Nanobody variants against an actinomycete pyridoxamine 5'-phosphate oxidase N-terminal domain-containing protein

The nanobody covered a leucine- and arginine-rich helical stretch of its target, a pyridoxamine 5'-phosphate oxidase N-terminal domain-containing protein from Actinomycetes, together with neighbouring strands and loops bearing aromatic residues. All structures and binding effects described here were computed, not measured.

Target sequence: MAGLEQLGSEKYALLTTFRRDGRAVATPLWVVPDGSGLGFWTVADSGKVKRIRNSGRVTVAPCDMRGKPTGEPVEATARIGDQADFQRVAGTLKKKYGLMGRLTVLGSRLRRGADGTVVVLVS

Starting nanobody sequence: AVQLQASGGGFVQPGGSLRLSCAASGFTPSIDAVGWFRQAPGKEREFVSAILLFGGSTYYADSVKGRFTISRDNSKNTVYLQMNSLRAEDTATYYCAAMELLSGEQSFPYYYWGQGTQVTVSS

The predicted pose of the binder on its target:
Amino acid sequence: MAGLEQLGSEKYALLTTFRRDGRAVATPLWVVPDGSGLGFWTVADSGKVKRIRNSGRVTVAPCDMRGKPTGEPVEATARIGDQADFQRVAGTLKKKYGLMGRLTVLGSRLRRGADGTVVVLVS
Amino acid sequence: AVQLQASGGGFVQPGGSLRLSCAASGFTPSIDAVGWFRQAPGKEREFVSAILLFGGSTYYADSVKGRFTISRDNSKNTVYLQMNSLRAEDTATYYCAAMELLSGEQSFPYYYWGQGTQVTVSS
Repeated sequence: MAGLEQLGSEKYALLTTFRRDGRAVATPLWVVPDGSGLGFWTVADSGKVKRIRNSGRVTVAPCDMRGKPTGEPVEATARIGDQADFQRVAGTLKKKYGLMGRLTVLGSRLRRGADGTVVVLVS
Repeated sequence: AVQLQASGGGFVQPGGSLRLSCAASGFTPSIDAVGWFRQAPGKEREFVSAILLFGGSTYYADSVKGRFTISRDNSKNTVYLQMNSLRAEDTATYYCAAMELLSGEQSFPYYYWGQGTQVTVSS
């Protein structure tokens, strides 16, 4: 029985956020453990971040890289992390995904600037 | 459509050199990087090197660091891999890939693969 914490060991997780009208939007993302919860890293100016700022309600499921679920979704609450959360989660992500993690984080920061990406904490 | 073709492979003795070319066309503005990957028979495809299209930073797998150099012709969509001090272990099909490091709502690399070029290092 997979709980939220166990999803941090998956290669990908499907994060589902909700529009104001309740429609679900599912996004496959890299995922990392963060305490008993999860960390995600994403584009600051993105639909998922806007949706989370409106409502923290999310679900998280294991998935393949194309977003096909491989297990049952878990109900959870999301928030946008601060600078300390960013350093922690981005650090864990670079360790978990190795050279591709470093390439992706550094490359995205070079292209988008330091404020162009954020982390999402799920608990 | 994004199209990539690796070329320049061949047969070479240990200690020798080869220069691979990756000709690309159809890049969208979302393409952030070009990378080289390789796959030996019976093995998983592995990362070799990458260059960011914005800023030009380069990355290398530990196994090739100091021996391989990735470069880009800024006036062309062409990326090169200079391979020096080649070893038998470098024998593989080499692929180049265009990468979207942050594509749409997802926050992990999406790859566009081309056909590869064979590199054979044998005494």

Numbering is sequential along each chain and follows no antibody scheme. Each round edited the incumbent, the best nanobody up to that point.

Round 1. P29E in CDR1 with F108D in CDR3 was expected to weaken binding. Binder Phe108 had rested against target Tyr12, Pro28, Leu29, Trp30 and Met65. Aspartate hydrogen-bonded to the two aromatic residues but lost the other three, while binder Glu29 kept the backbone hydrogen bond to target Arg111. A short, charged side chain probably suited the hydrophobic patch poorly, although the edits were not separated.

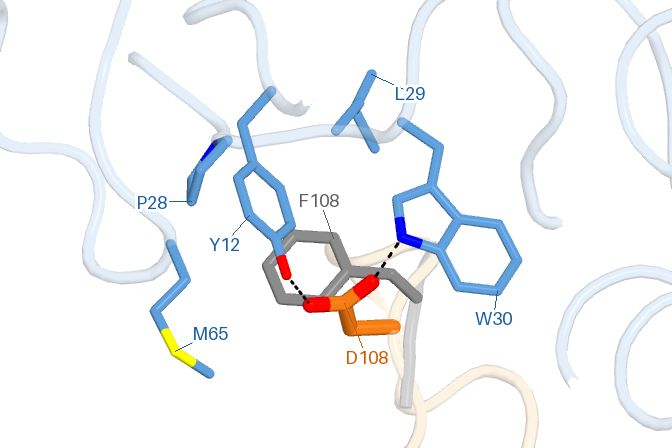
F108D beside target Tyr12, Pro28, Leu29, Trp30 and Met65, with the old side chain gray, the new one orange and target residues blue. These views use one predicted model apiece and draw its polar contacts as dashes; a bond that most other predictions lack is treated as absent in the text.

Round 2. Predicted binding after L101H and S107V, both in CDR3, deteriorated sharply. Binder Leu101 had lain against target Leu103, Thr104 and Gly107, and binder Ser107 had hydrogen-bonded to the backbone of target Trp41. The variant could not be placed reliably on the target. Histidine adds polarity and valine lacks serine's hydroxyl, so either could have contributed.

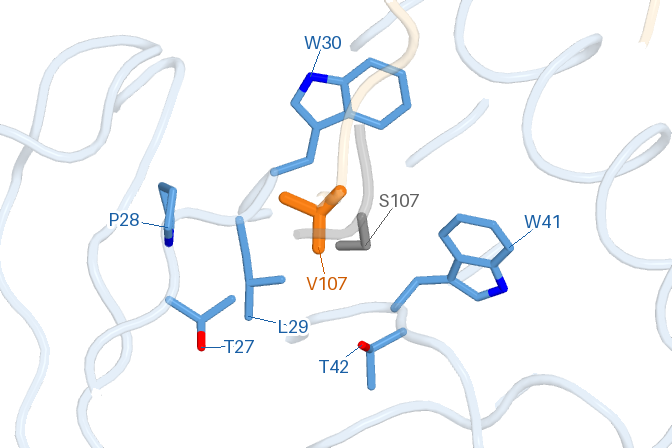
S107V near target Leu29, Trp30 and Trp41.

Round 3. Compared with the incumbent, the binder carrying F108M showed a loss of predicted affinity. Methionine retained the contacts with target Tyr12, Pro28, Leu29 and Trp30 but did not reach Met65. Hydrophobicity alone seemed insufficient, perhaps because a flexible chain fills this site less well than a flat ring.

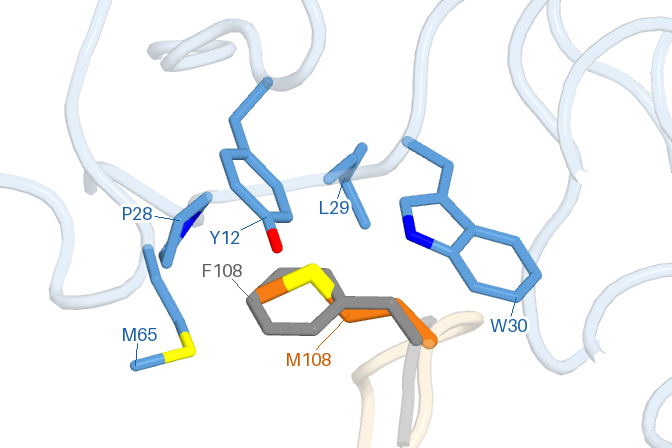
F108M among target Tyr12, Trp30 and Met65.

Round 4. F108Y was expected to leave binding about as it was. Tyrosine preserved the ring's contacts and added a hydrogen bond to the backbone of target Met65. The site evidently tolerated the hydroxyl without clearly rewarding it, and phenylalanine was retained.

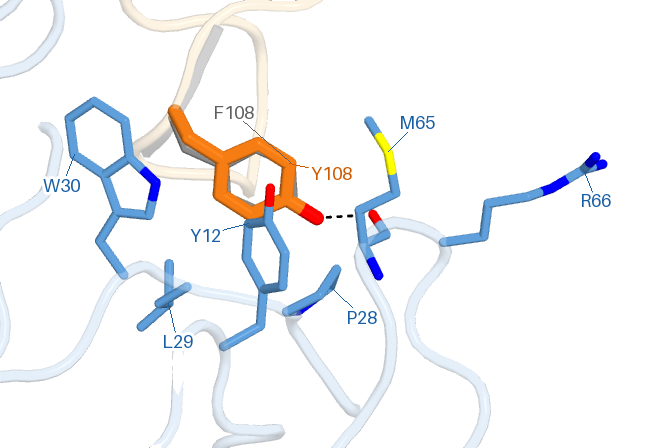
F108Y with target Tyr12, Trp30, Met65 and Arg66.

Round 5. Modelled binding after S107R deteriorated greatly. The small serine had fitted against target Trp41 and bonded to its backbone, whereas the arginine variant gave no dependable complex. As valine had also appeared in a much poorer variant, this position may need a small polar side chain.

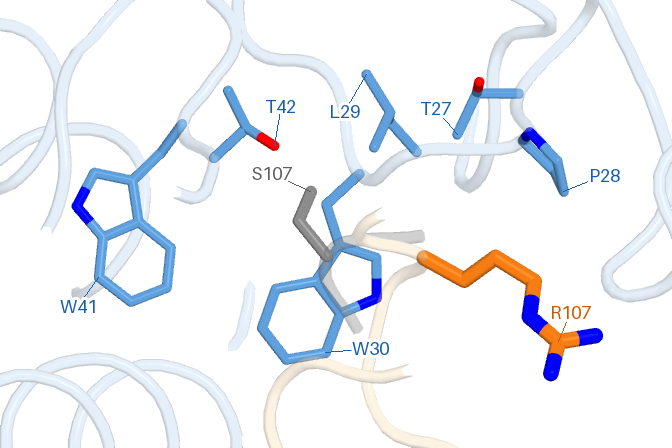
S107R near target Leu29, Trp30 and Trp41.

Round 6. Relative to the incumbent, the binder carrying D32W in CDR1 and Y59M in CDR2 lost predicted affinity. Binder Asp32 had formed a salt bridge with target Arg111, and binder Tyr59 had leaned on target Leu103 and Leu106. The edits removed both the charge and the tyrosine ring, but the new geometry was uncertain and their effects could not be separated.

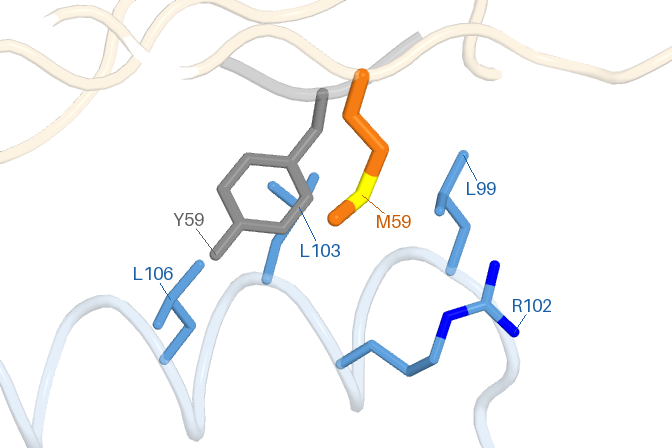
Y59M facing target Leu99, Arg102, Leu103 and Leu106.

Round 7. D32Y was expected to weaken binding severely. No trustworthy arrangement of the complex emerged. Tyrosine cannot replace aspartate's salt bridge to target Arg111, so the lost charge, possibly compounded by added bulk, was the likely cause.

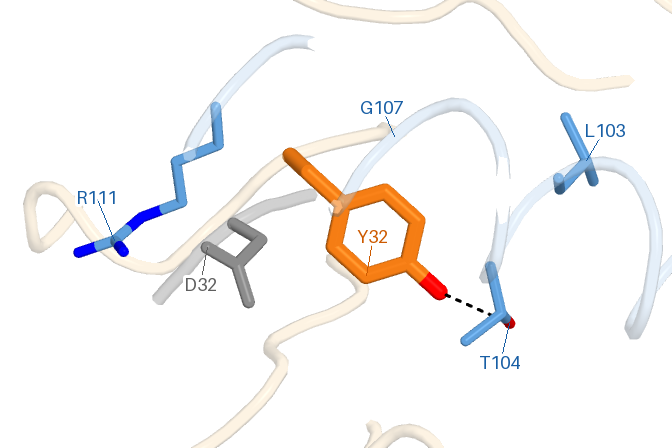
D32Y near target Gly107 and Arg111.

Round 8. Computed binding after G104E in CDR3 improved greatly. Glycine had made no steady contact, whereas glutamate lay against target Ser46 and formed a backbone hydrogen bond with target Lys48. Binder Leu102 and Ser107 also gained contacts with target Thr42 and Leu29, respectively, although some packing on target Leu103 and Leu106 was lost. The edit appeared to extend the interface, with the nearby lysine perhaps favouring an acidic side chain. G104E was carried forward.

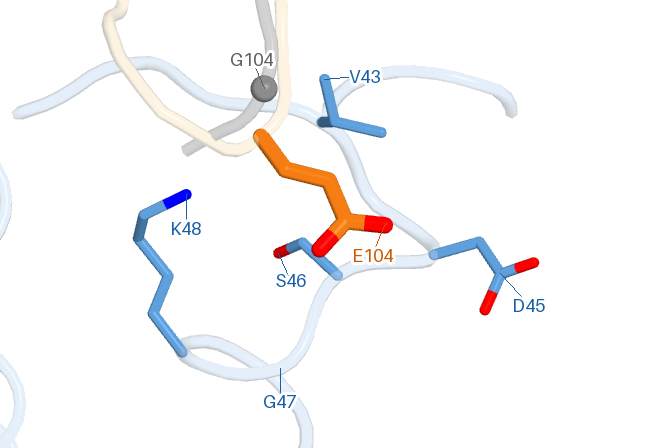
G104E beside target Ser46, Gly47 and Lys48.

Round 9. Against the new incumbent, the binder carrying F54G in CDR2 showed essentially no change in predicted affinity. Binder Phe54 had touched target Arg111, and glycine made no lasting contact. Elsewhere, contacts were both gained and lost. The ring apparently contributed little on balance, and the edit was not kept.

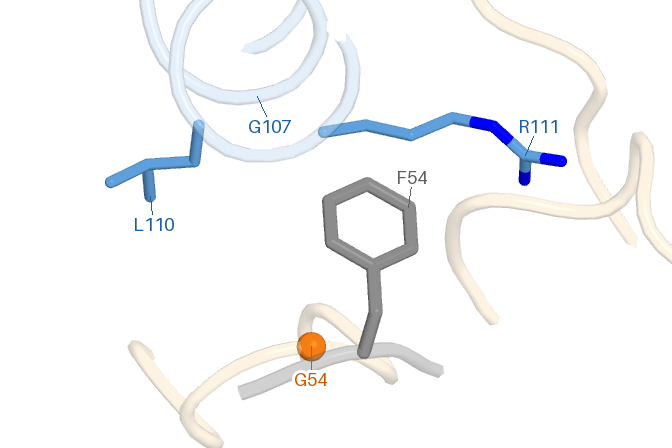
F54G near target Gly107, Leu110 and Arg111.

Round 10. F54L was expected to improve binding. Leucine maintained the contact with target Arg111 and also reached Leu110, which phenylalanine had not done in the incumbent. Shifts elsewhere largely matched those seen with glycine, suggesting that the gain came from the branched aliphatic side chain fitting the helix better. F54L joined G104E in the incumbent.

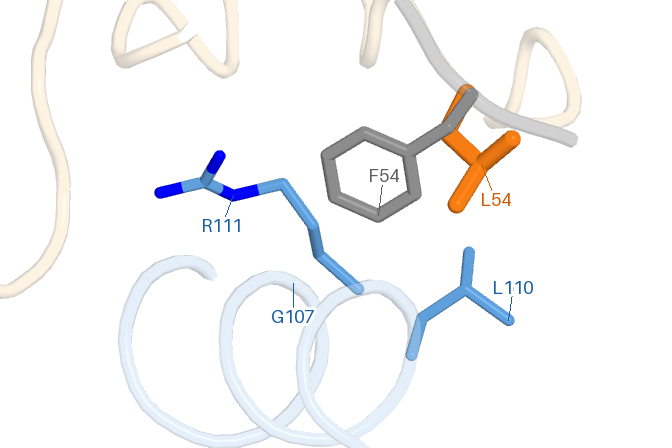
F54L near target Gly107, Leu110 and Arg111.

Round 11. Predicted binding after S30Y in CDR1 and Q106V in CDR3 deteriorated markedly. Binder residue 30 only grazed target Arg111, before and after. Binder Gln106 had brushed target Thr27, Pro28 and Leu29, and valine settled against Pro28. Neighbouring binder Ser107 lost its packing on target Trp41 but regained a hydrogen bond to that residue's backbone. These mixed changes did not explain so large a loss.

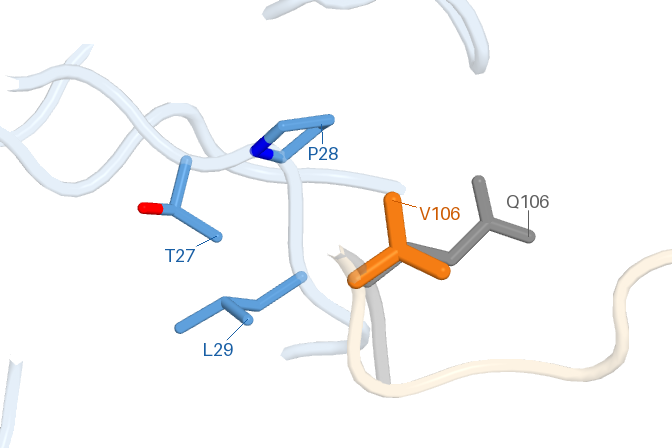
Q106V alongside target Thr27, Pro28 and Leu29.

Round 12. In comparison to the incumbent, the binder carrying P29R and S30L in CDR1 showed similar modelled affinity. Binder Arg29 gave up the backbone hydrogen bond to target Arg111, which Leu30, like serine, scarcely reached. Both positions seemed tolerant, but neither edit was kept.

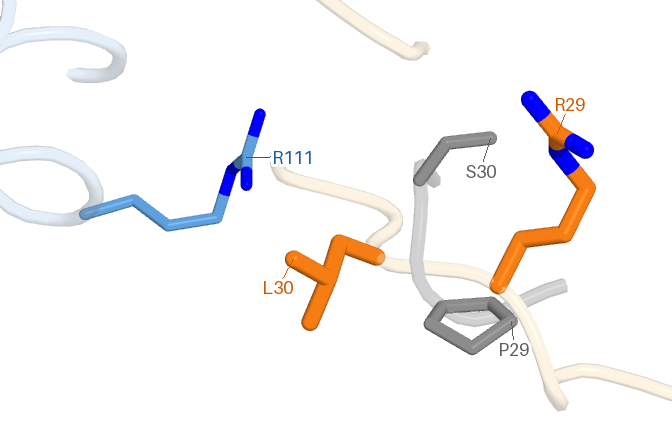
P29R and S30L near target Arg111.

Round 13. F108T was expected to weaken binding greatly. Threonine still met target Tyr12, Leu29 and Trp30 but lost Pro28 and Met65. Binder Ser107 also lost its hydrogen bond to the backbone of target Trp30 and its packing on Trp41. The small side chain probably left the site underfilled and unsettled its neighbour.

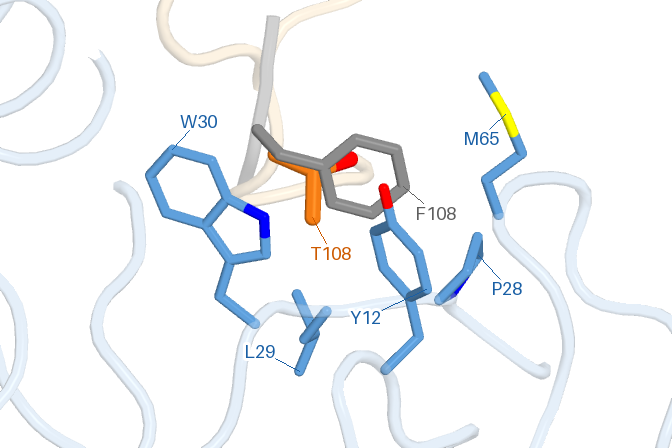
F108T among target Tyr12, Pro28, Trp30 and Met65.

Round 14. Computed binding after D32Y, now made alongside Glu104 and Leu54 of the binder, again deteriorated sharply. As in round 7, the complex could not be modelled with confidence. The gains elsewhere apparently did not make the salt bridge to target Arg111 dispensable.

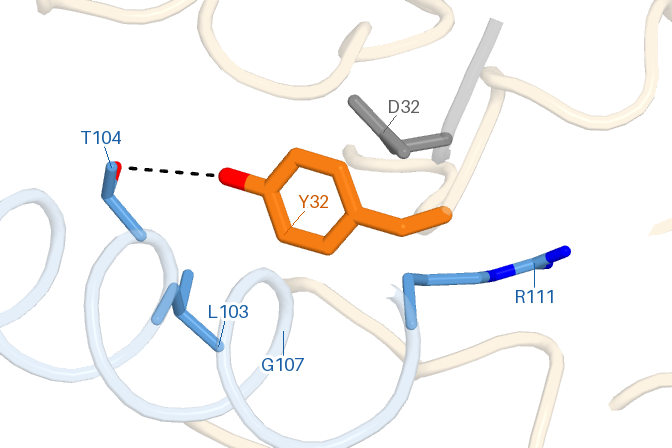
D32Y with target Leu103, Thr104, Gly107 and Arg111.

Round 15. Compared with the incumbent, the binder carrying Q106N showed a large loss of predicted affinity. Asparagine, one methylene shorter than glutamine, made similarly faint contact with target Thr27, Pro28 and Leu29. Binder Ser107 stopped packing on target Trp41, as in round 11. Gln106 may therefore support the shape of CDR3, although its own contacts did not account for the result.

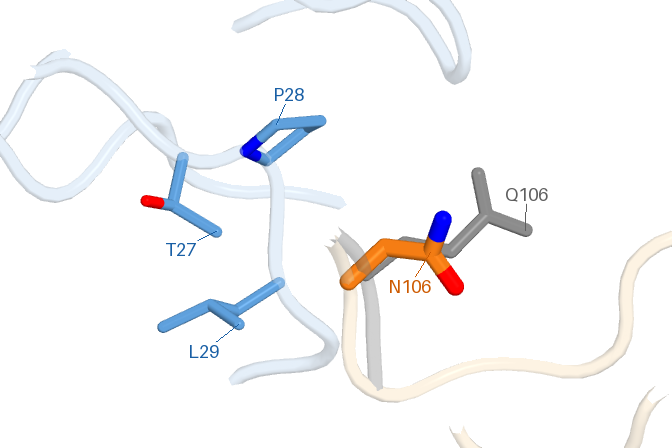
Q106N alongside target Thr27, Pro28 and Leu29.

Round 16. S30R with Y59W was expected to improve binding. Binder Tyr59 had covered target Leu99 and Leu103 in the incumbent, and the larger tryptophan also reached Arg102 and Leu106. Binder Arg30 had no persistent contact, but adjacent Ile31 gained a backbone hydrogen bond to target Arg111. Broader coverage of the helix was a plausible cause, though neither edit was tested alone. Both were kept.

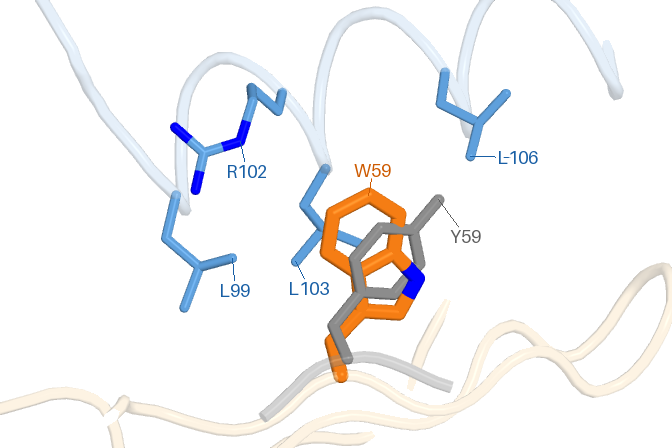
Y59W facing target Leu99, Arg102, Leu103 and Leu106.

The best design overall carried S30R, F54L, Y59W and G104E. It was predicted to bind far better than the start, and its interface was modelled with confidence.

Final nanobody sequence: AVQLQASGGGFVQPGGSLRLSCAASGFTPRIDAVGWFRQAPGKEREFVSAILLLGGSTWYADSVKGRFTISRDNSKNTVYLQMNSLRAEDTATYYCAAMELLSEEQSFPYYYWGQGTQVTVSS

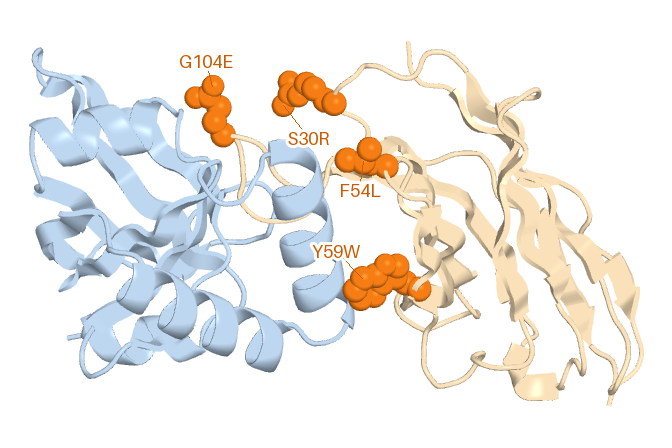
The whole final complex, with the target pale blue, the binder pale orange and side chains that differ from the start as orange spheres.

Along the target's helical stretch, the predictions favoured aspartate at binder position 32 to pair with target Arg111, and leucine at 54 against target Leu110. Tryptophan at binder position 59, spanning target Leu99 to Leu106, was favoured in combination with Arg30. In CDR3, they favoured glutamate at 104 beside target Ser46 and Lys48, serine at 107 against target Trp41, glutamine at 106, and phenylalanine or tyrosine at 108 in the patch around target Tyr12 and Trp30. The binder changes to avoid were a bulky neutral residue at 32, a shorter side chain at 106, a larger one at 107, loss of the ring at 108 and, less certainly, a polar replacement for Leu101.